# Fitting an antibody to an XRE family regulator

The surface this antibody Fv covers is a helical face with hydrophobic side chains set among charged ones, bordered by loops near both ends of the target chain. It belongs to an XRE family transcriptional regulator from Bacillota.

Target sequence: MYMLNKKIFALRLKFLREQHNLSTQKLADALGLKSKGAITQFEKGIISPSVDTLISIADFFDVSLDYLVGRSDDPRRY

Starting antibody: VH: QITLKESGPTLVKPTQTLTLTCTFSGFGGFPEYAIFSWIRQPPGKALEWLALILSEKVKLNNPSLKSRLTVTKDTSKNQVVLTMTNMDPVDTATYYCARLRNTGYFDYWGQGTLVTVSS VL: DIQMTQSPSSLSTSVGDRVTITCRASQGIEYDLAWYQQKPGKAPKLLIYEARKLQSGVASRFSGSGSGTDFTFTISSLQPEDVATYFCQQSYSLTDTFGQGTKLEIK

Modelled complex:
Amino acid sequence: MYMLNKKIFALRLKFLREQHNLSTQKLADALGLKSKGAITQFEKGIISPSVDTLISIADFFDVSLDYLVGRSDDPRRY
Amino acid sequence: QITLKESGPTLVKPTQTLTLTCTFSGFGGFPEYAIFSWIRQPPGKALEWLALILSEKVKLNNPSLKSRLTVTKDTSKNQVVLTMTNMDPVDTATYYCARLRNTGYFDYWGQGTLVTVSS
Amino acid sequence: DIQMTQSPSSLSTSVGDRVTITCRASQGIEYDLAWYQQKPGKAPKLLIYEARKLQSGVASRFSGSGSGTDFTFTISSLQPEDVATYFCQQSYSLTDTFGQGTKLEIK
């Protein structure tokens, strides 16, 4: 059984957020999270997101779930 | 094919600044998504990770080297550049650039360049 | 930093023998471990990723197992071309760390 790669997720989440010129607070707001604290912890590799949060991130940035969780280097959705 | 090649000086005097360039190719349409690391190996010793870079705002240096390291990435030039200040003979090593793949392993490495630090 | 400790530091054995090398992480790293082969004067070559997955183009005599803190790398039947240094790498944390290596020789 394979787990989400927290290191890869952290790096890719920060990349997507910075590419879209979003603060951690703005992204937290867009995803419906209570505060930027969760985004900060994701980007430091401290915690893993829930499946629902992963889906929200993938939908928000229009990237594949496989890219986000480290199963692929291809960000595209089909 | 993905390729990586390190270039730069092979001899540096103590206290000088080292600058190494990694030239990459073969990443198709997504080089801006690629994560690169600099890794060094002193003769006969273990590999030591130095830094990684995905973008100018997403990068990390080895904390044990503090502010001695600067890493940059320019996808328009297909280059990743390492700058390391205040070189010392203990920094003598072969310096590699490598691609960090989706699952956190280094599947492509440059050939490496030996940098000797001596008077 | 997550420290990676390999055992043994060197090993001398015969062609055809089974070789076992271990790597221990100072904390749990799940399956986030790779094994590399490095021949003198060459860059490392990735053999095993995610603790147990064989990299494309790598011979099937190489295998990996384990999770958490204890990992094992195996060569089922040693070949002459397998003389090299082998080391593990954790990818769990943002800062990569490597084992000190195991030098494998044929006696």

Antibody residues carry H: for the heavy chain or L: for the light chain, and unprefixed residues are the target's. Numbering is sequential along each chain, not by an antibody scheme. All structures and binding effects here are computed by a model, not measured. The starting antibody is the first lead.

## 1. H:G104A

H:Gly104 in CDR-H3 only grazes Asn5 and Ile8. What does adding a methyl group do?

Prediction: Predicted binding is improved, and this design becomes the current lead. Alanine packs against Ile8, probably filling a small hydrophobic gap. Elsewhere, the L:Ser93 backbone gains a hydrogen bond to Lys7, and H:Arg101 loses its salt bridge to Asp73.

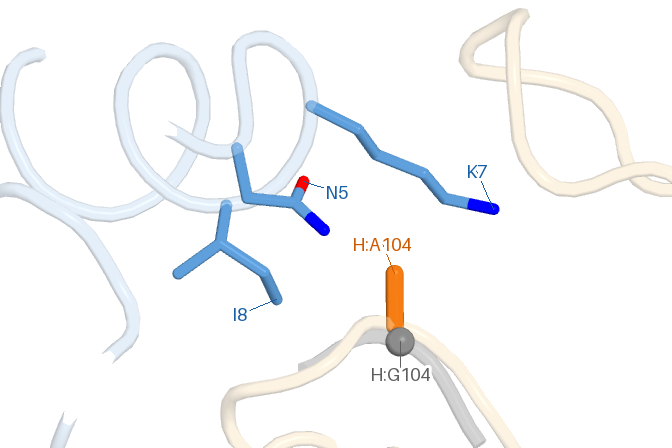
H:G104A, with the old residue gray, the new one orange, and target Asn5, Lys7 and Ile8 blue. Here and below, any dashes link polar atoms that lie close in one sampled model; the text goes by what most predictions agree on, which may be fewer bonds.

## 2. H:D107E

H:Asp107 in CDR-H3 has no stable contact with the target. Does a longer acid make a difference?

Prediction: Predicted binding is essentially unchanged, so the current lead stands. Glutamate finds no partner either. The salt bridge from H:Arg101 to Asp73 returns without evident benefit.

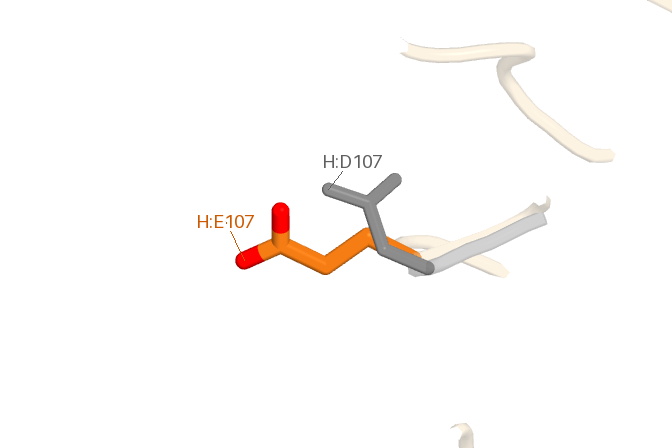
H:D107E, with no target residue near enough to draw.

## 3. L:S91T

L:Ser91 in CDR-L3 brushes Lys7. How does threonine compare?

Prediction: The edit leaves predicted binding about the same and is not kept. Threonine hydrogen-bonds to Lys7, and H:Arg101 again pairs with Asp73. These polar contacts may only repay the cost of displacing water.

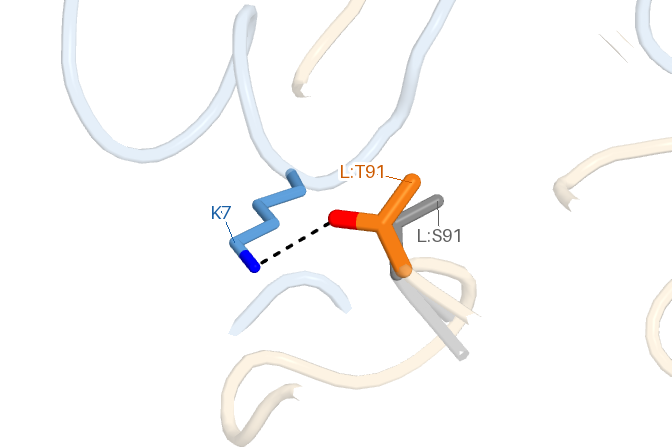
L:S91T beside target Lys7.

## 4. L:R52S

L:Arg52 in CDR-L2 makes glancing contact with Met1. What follows from swapping it for small, neutral serine?

Prediction: There is no real change in predicted binding, and the current lead stays. Serine has no lasting target contact, while H:Lys57 gains a salt bridge to Glu18. The arginine seems to contribute little.

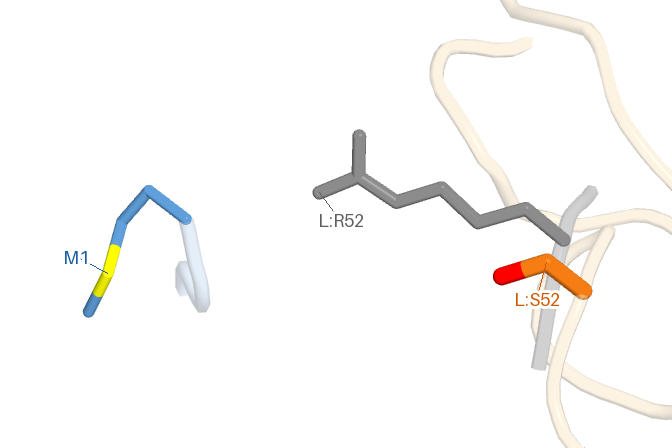
L:R52S near target Met1.

## 5. H:L100V

H:Leu100 in CDR-H3 lightly touches Lys7, Ile8 and Leu11. What happens with the shorter valine?

Prediction: Predicted binding is reduced, so leucine stays. Valine makes no consistent contact with the target. Leucine's light touch may help seal the interface, or its shape may support the loop.

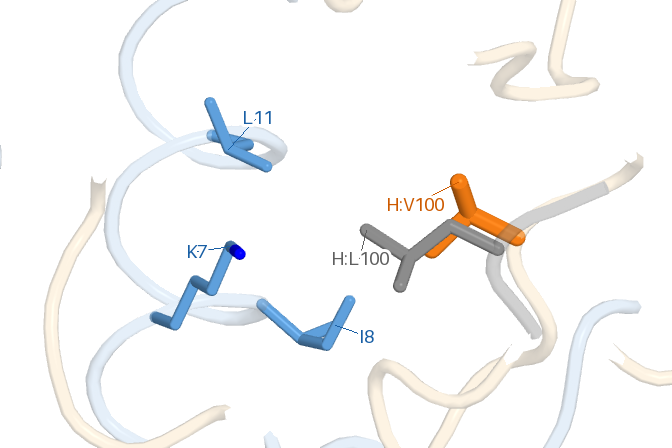
H:L100V with target Lys7, Ile8 and Leu11.

## 6. H:R101S

In the current lead, H:Arg101 of CDR-H3 only skims Ile8 and Asp73. How does serine fare here?

Prediction: This step improves predicted binding and is carried forward. Serine just reaches Ile8, and H:Asn102 loses its backbone hydrogen bond to Asp73. The contacts do not explain the gain, though shedding a long, flexible, poorly engaged side chain may help.

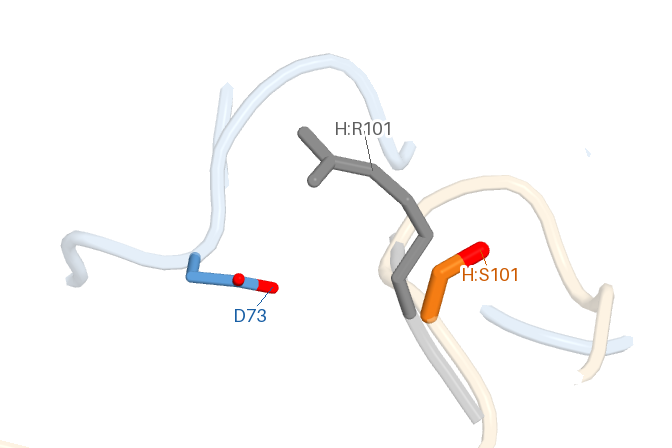
H:R101S near target Asp73.

## 7. H:L54Q

H:Leu54 in CDR-H2 rests against Leu11 and Phe15. What does polar glutamine do in its place?

Prediction: With glutamine, predicted binding is reduced, and the edit is dropped. It keeps Phe15, but neither it nor H:Val58 now packs against Leu11. An amide probably suits this greasy patch poorly, and new packing between L:Glu50 and Tyr2 does not compensate.

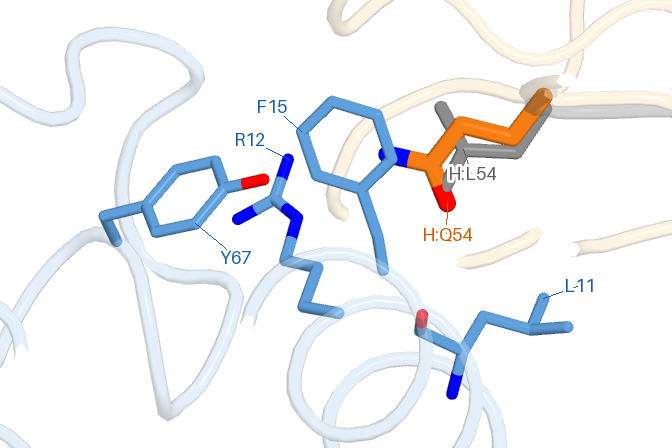
H:L54Q with target Leu11, Arg12, Phe15 and Tyr67.

## 8. H:S55K

H:Ser55 in CDR-H2 lies against Phe15. What is the effect of a long, positively charged lysine?

Prediction: Predicted binding is greatly reduced, and serine is retained. Lysine still meets Phe15 but forms no salt bridge with nearby Glu18, and H:Leu54 loses its packing against Leu11. The added bulk and charge likely disturb the hydrophobic fit.

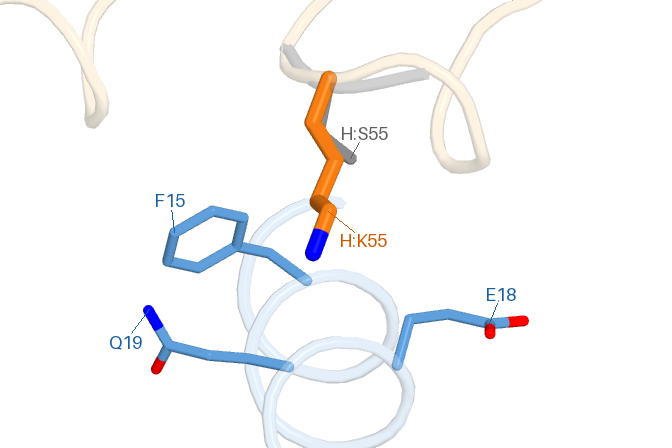
H:S55K with target Phe15, Glu18 and Gln19.

## 9. H:V58P

H:Val58 in CDR-H2 nestles against Leu11, Lys14 and Phe15. How does proline perform there?

Prediction: Proline sharply reduces predicted binding and is discarded. It loses valine's contacts and merely grazes Glu18. In the shifted complex, H:Phe30 meets Asp74, H:Leu54 meets Lys14 and H:Ala104 meets Lys7, while H:Asn102 leaves Ser72. Proline's constrained backbone may reshape the loop.

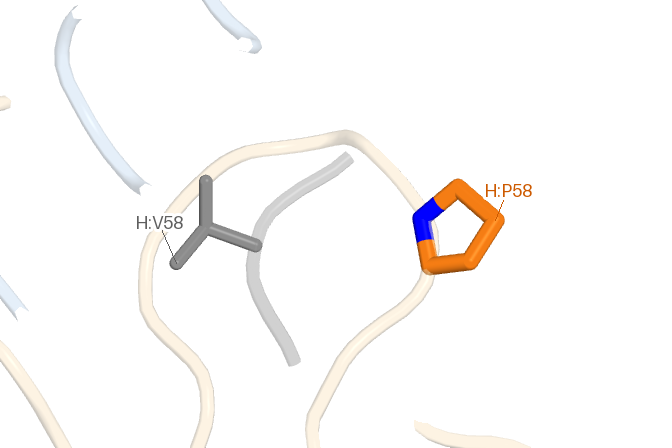
H:V58P, with the old binder laid onto the new pose and no target residue near enough to draw.

## 10. H:N102F

H:Asn102 in CDR-H3 hydrogen-bonds to the Gly70 backbone and fits against Gly70, Ser72 and Asp73. What does an aromatic ring bring?

Prediction: Predicted binding is reduced, leaving the current lead in place. Phenylalanine keeps the packing and adds Arg71, while H:Phe30 picks up Asp74. The lost hydrogen bond to Gly70 probably outweighs the wider contact.

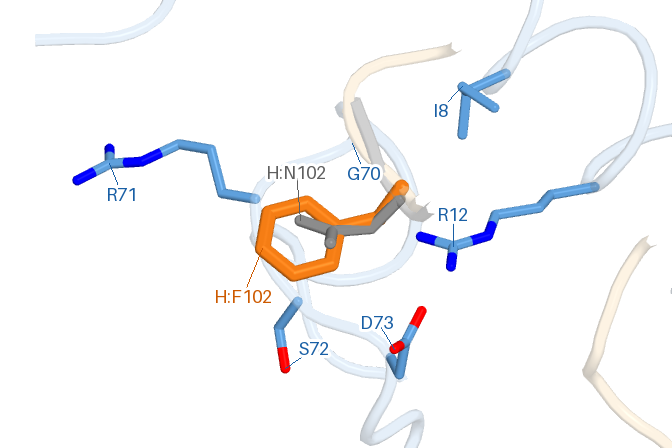
H:N102F with target Ile8, Arg12 and Gly70 through Asp73.

## 11. H:F30L

H:Phe30 in CDR-H1 leans on Pro75 and Arg76. What happens when leucine replaces it?

Prediction: Predicted binding is improved, making this the current lead. Leucine keeps Pro75 and gives up Arg76. It may sit more comfortably against the proline ring, but the contacts alone do not account for the gain.

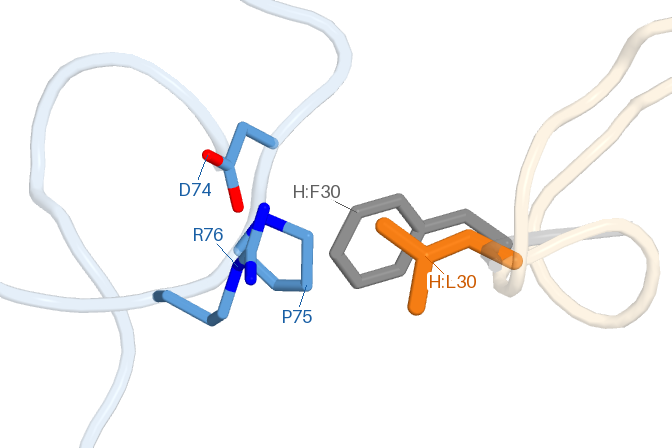
H:F30L with target Asp74, Pro75 and Arg76.

## 12. H:V58W

H:Val58 contacts Leu11, Lys14 and Phe15. How does the much larger tryptophan compare?

Prediction: The result is strongly reduced predicted binding, so valine remains. Tryptophan keeps those partners and hydrogen-bonds to the Leu11 backbone. H:Lys57 gains a hydrogen bond to Asn21, H:Ala104 reaches Lys7, and L:Leu94 trades Lys7 for Leu11. Such scattered changes suggest that the ring, like proline, unsettles the overall fit.

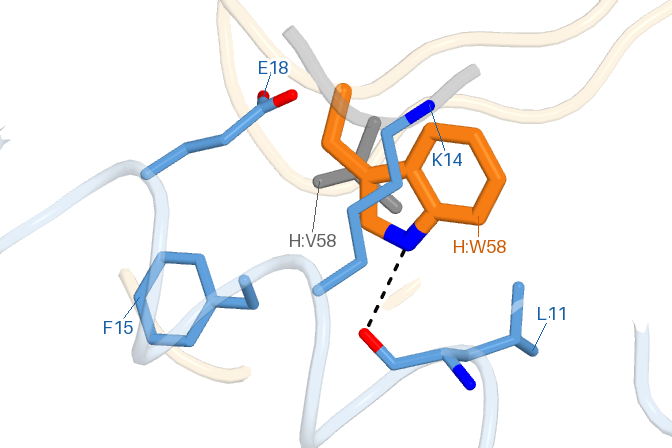
H:V58W with target Leu11, Lys14, Phe15 and Glu18.

## 13. H:N102Y

H:Asn102 lies along Gly70, Ser72 and Asp73, hydrogen-bonded to the Gly70 backbone. What about tyrosine, a ring bearing a hydroxyl?

Prediction: Predicted binding is greatly reduced, and the edit is set aside. Tyrosine covers Gly70 through Asp73, and its backbone hydrogen-bonds to Asp73, but the Gly70 bond is gone. Its hydroxyl likely sits too far out to replace the amide.

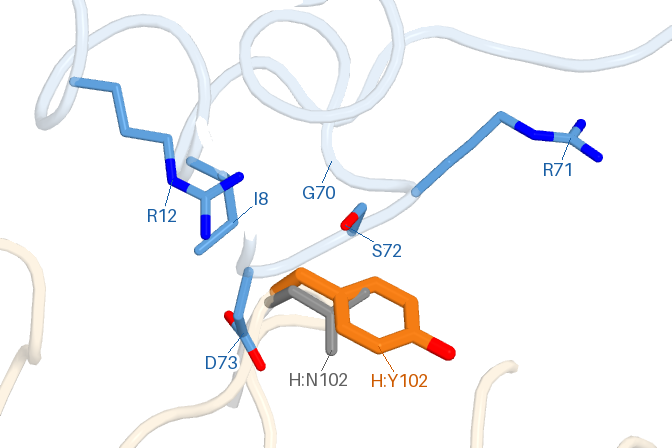
H:N102Y with target Ile8, Arg12 and Gly70 through Asp73.

## 14. L:S93T

L:Ser93 in CDR-L3 hydrogen-bonds to Lys7 through its backbone. Does threonine alter anything?

Prediction: Predicted binding holds roughly steady, and serine stays. The bond persists, as is reasonable for a main-chain contact. Leu11 gains packing from L:Leu94 and loses it from H:Val58, perhaps an even trade.

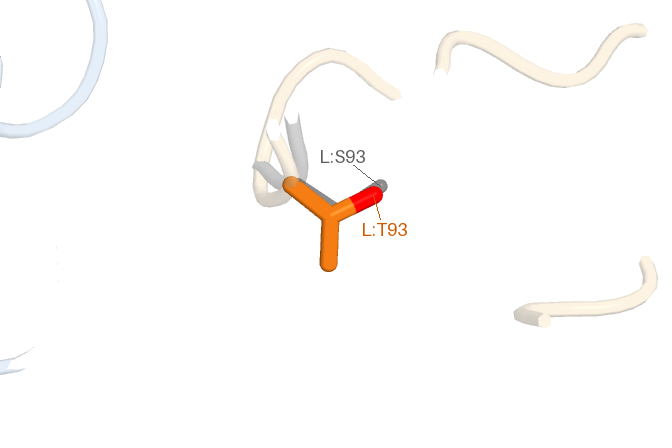
L:S93T, with no target residue within drawing range.

## 15. L:D32N

L:Asp32 in CDR-L1 has no persistent partner on the target. What does removing its charge do?

Prediction: This step leaves predicted binding effectively unchanged and is not adopted. Asparagine also stays clear of the target, suggesting that this charge matters little.

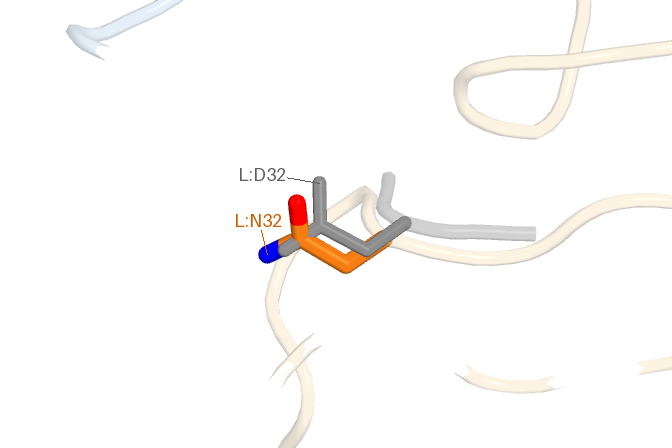
L:D32N, with no target residue close enough to show.

## 16. L:L94I

L:Leu94 in CDR-L3 packs against Lys7 and Lys44. How does its isomer isoleucine fare?

Prediction: Isoleucine reduces predicted binding by a wide margin, so leucine is kept. The new side chain only brushes the lysines. Branching closer to the backbone probably keeps it from lying along their hydrocarbon stems.

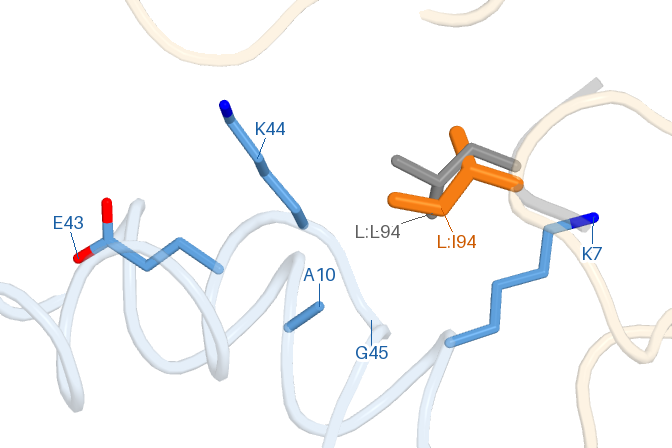
L:L94I with target Lys7, Ala10, Glu43, Lys44 and Gly45.

## 17. H:N102L

H:Asn102 touches Gly70, Ser72 and Asp73, with its amide bonded to the Gly70 backbone. What happens with leucine, similar in shape but nonpolar?

Prediction: Predicted binding is sharply reduced, and asparagine stays. Leucine retains Ser72 and Asp73 but loses both packing and hydrogen bonding to Gly70, while H:Ala104 gains Lys7. Together with the aromatic edits, this suggests that the amide matters beyond its size.

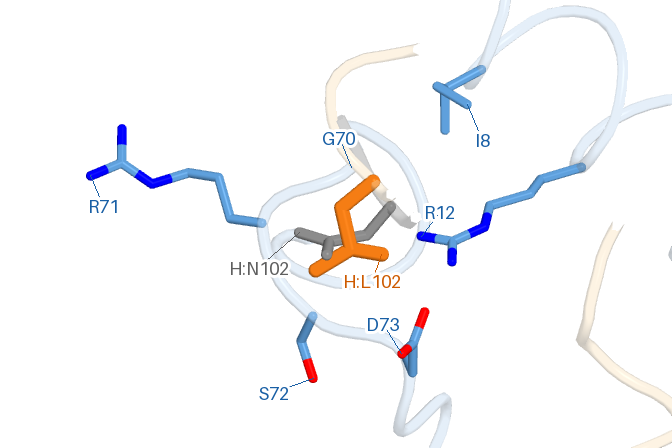
H:N102L with target Ile8, Arg12 and Gly70 through Asp73.

## 18. H:A104M

H:Ala104 in CDR-H3 sits against Ile8. What does extending it to methionine do?

Prediction: Methionine greatly reduces predicted binding and is not kept. It contacts Lys7 as well as Ile8, but H:Thr103 loses its backbone hydrogen bond to Asn5. The gap seems to fit a methyl group, with a long side chain displacing the loop.

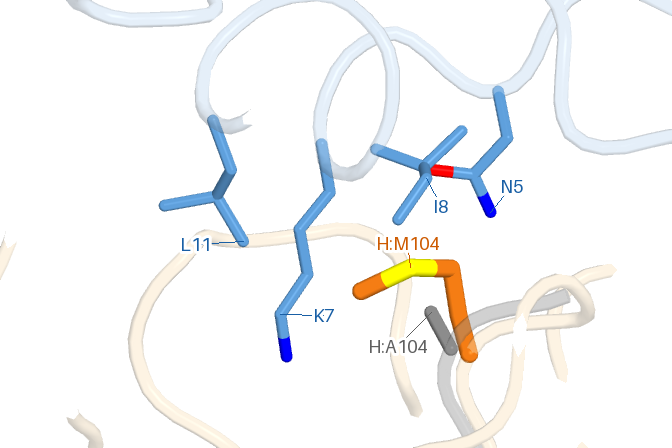
H:A104M with target Asn5, Lys7, Ile8 and Leu11.

## What this target wants from a binder

The best design combines H:F30L/H:R101S/H:G104A. Its predicted binding is greatly improved over the start, and its interface is modelled with confidence.

Final antibody: VH: QITLKESGPTLVKPTQTLTLTCTFSGFGGLPEYAIFSWIRQPPGKALEWLALILSEKVKLNNPSLKSRLTVTKDTSKNQVVLTMTNMDPVDTATYYCARLSNTAYFDYWGQGTLVTVSS VL: DIQMTQSPSSLSTSVGDRVTITCRASQGIEYDLAWYQQKPGKAPKLLIYEARKLQSGVASRFSGSGSGTDFTFTISSLQPEDVATYFCQQSYSLTDTFGQGTKLEIK

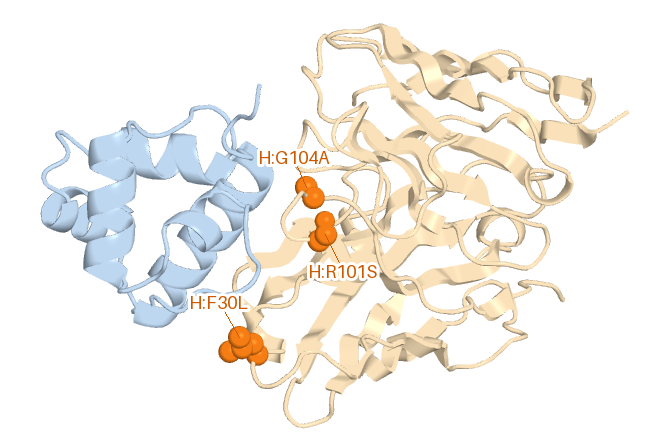
The final complex, with the target pale blue, the binder pale orange and the side chains that differ from the start as orange spheres.

On the helical face, the predictions favor moderately sized hydrophobic side chains. H:Leu54 and H:Val58 cover Leu11 and Phe15, with small H:Ser55 alongside. Near Ile8, alanine is preferred at H:104 and leucine at H:100. H:Tyr33, H:Ile35 and H:Leu52 also pack against this face, though they are untested.

Along the target's C-terminal loop, the predictions favor asparagine at H:102 for its hydrogen bond to Gly70, leucine at H:30 against Pro75, and serine over arginine at H:101. The unedited H:Arg99 pairs with Asp73. On the light chain, leucine is preferred at L:94 against Lys7 and Lys44, while the unedited L:Asp96 forms a salt bridge with Lys7.

The predictions argue against glutamine at H:54, lysine at H:55, proline or tryptophan at H:58, valine at H:100, aromatic or nonpolar replacements at H:102, a long side chain at H:104, and isoleucine at L:94. The edits at H:107, L:32, L:52, L:91 and L:93 make little difference. Overall, they favor side chains matched in size and shape to their site over larger ones that simply touch more of the target.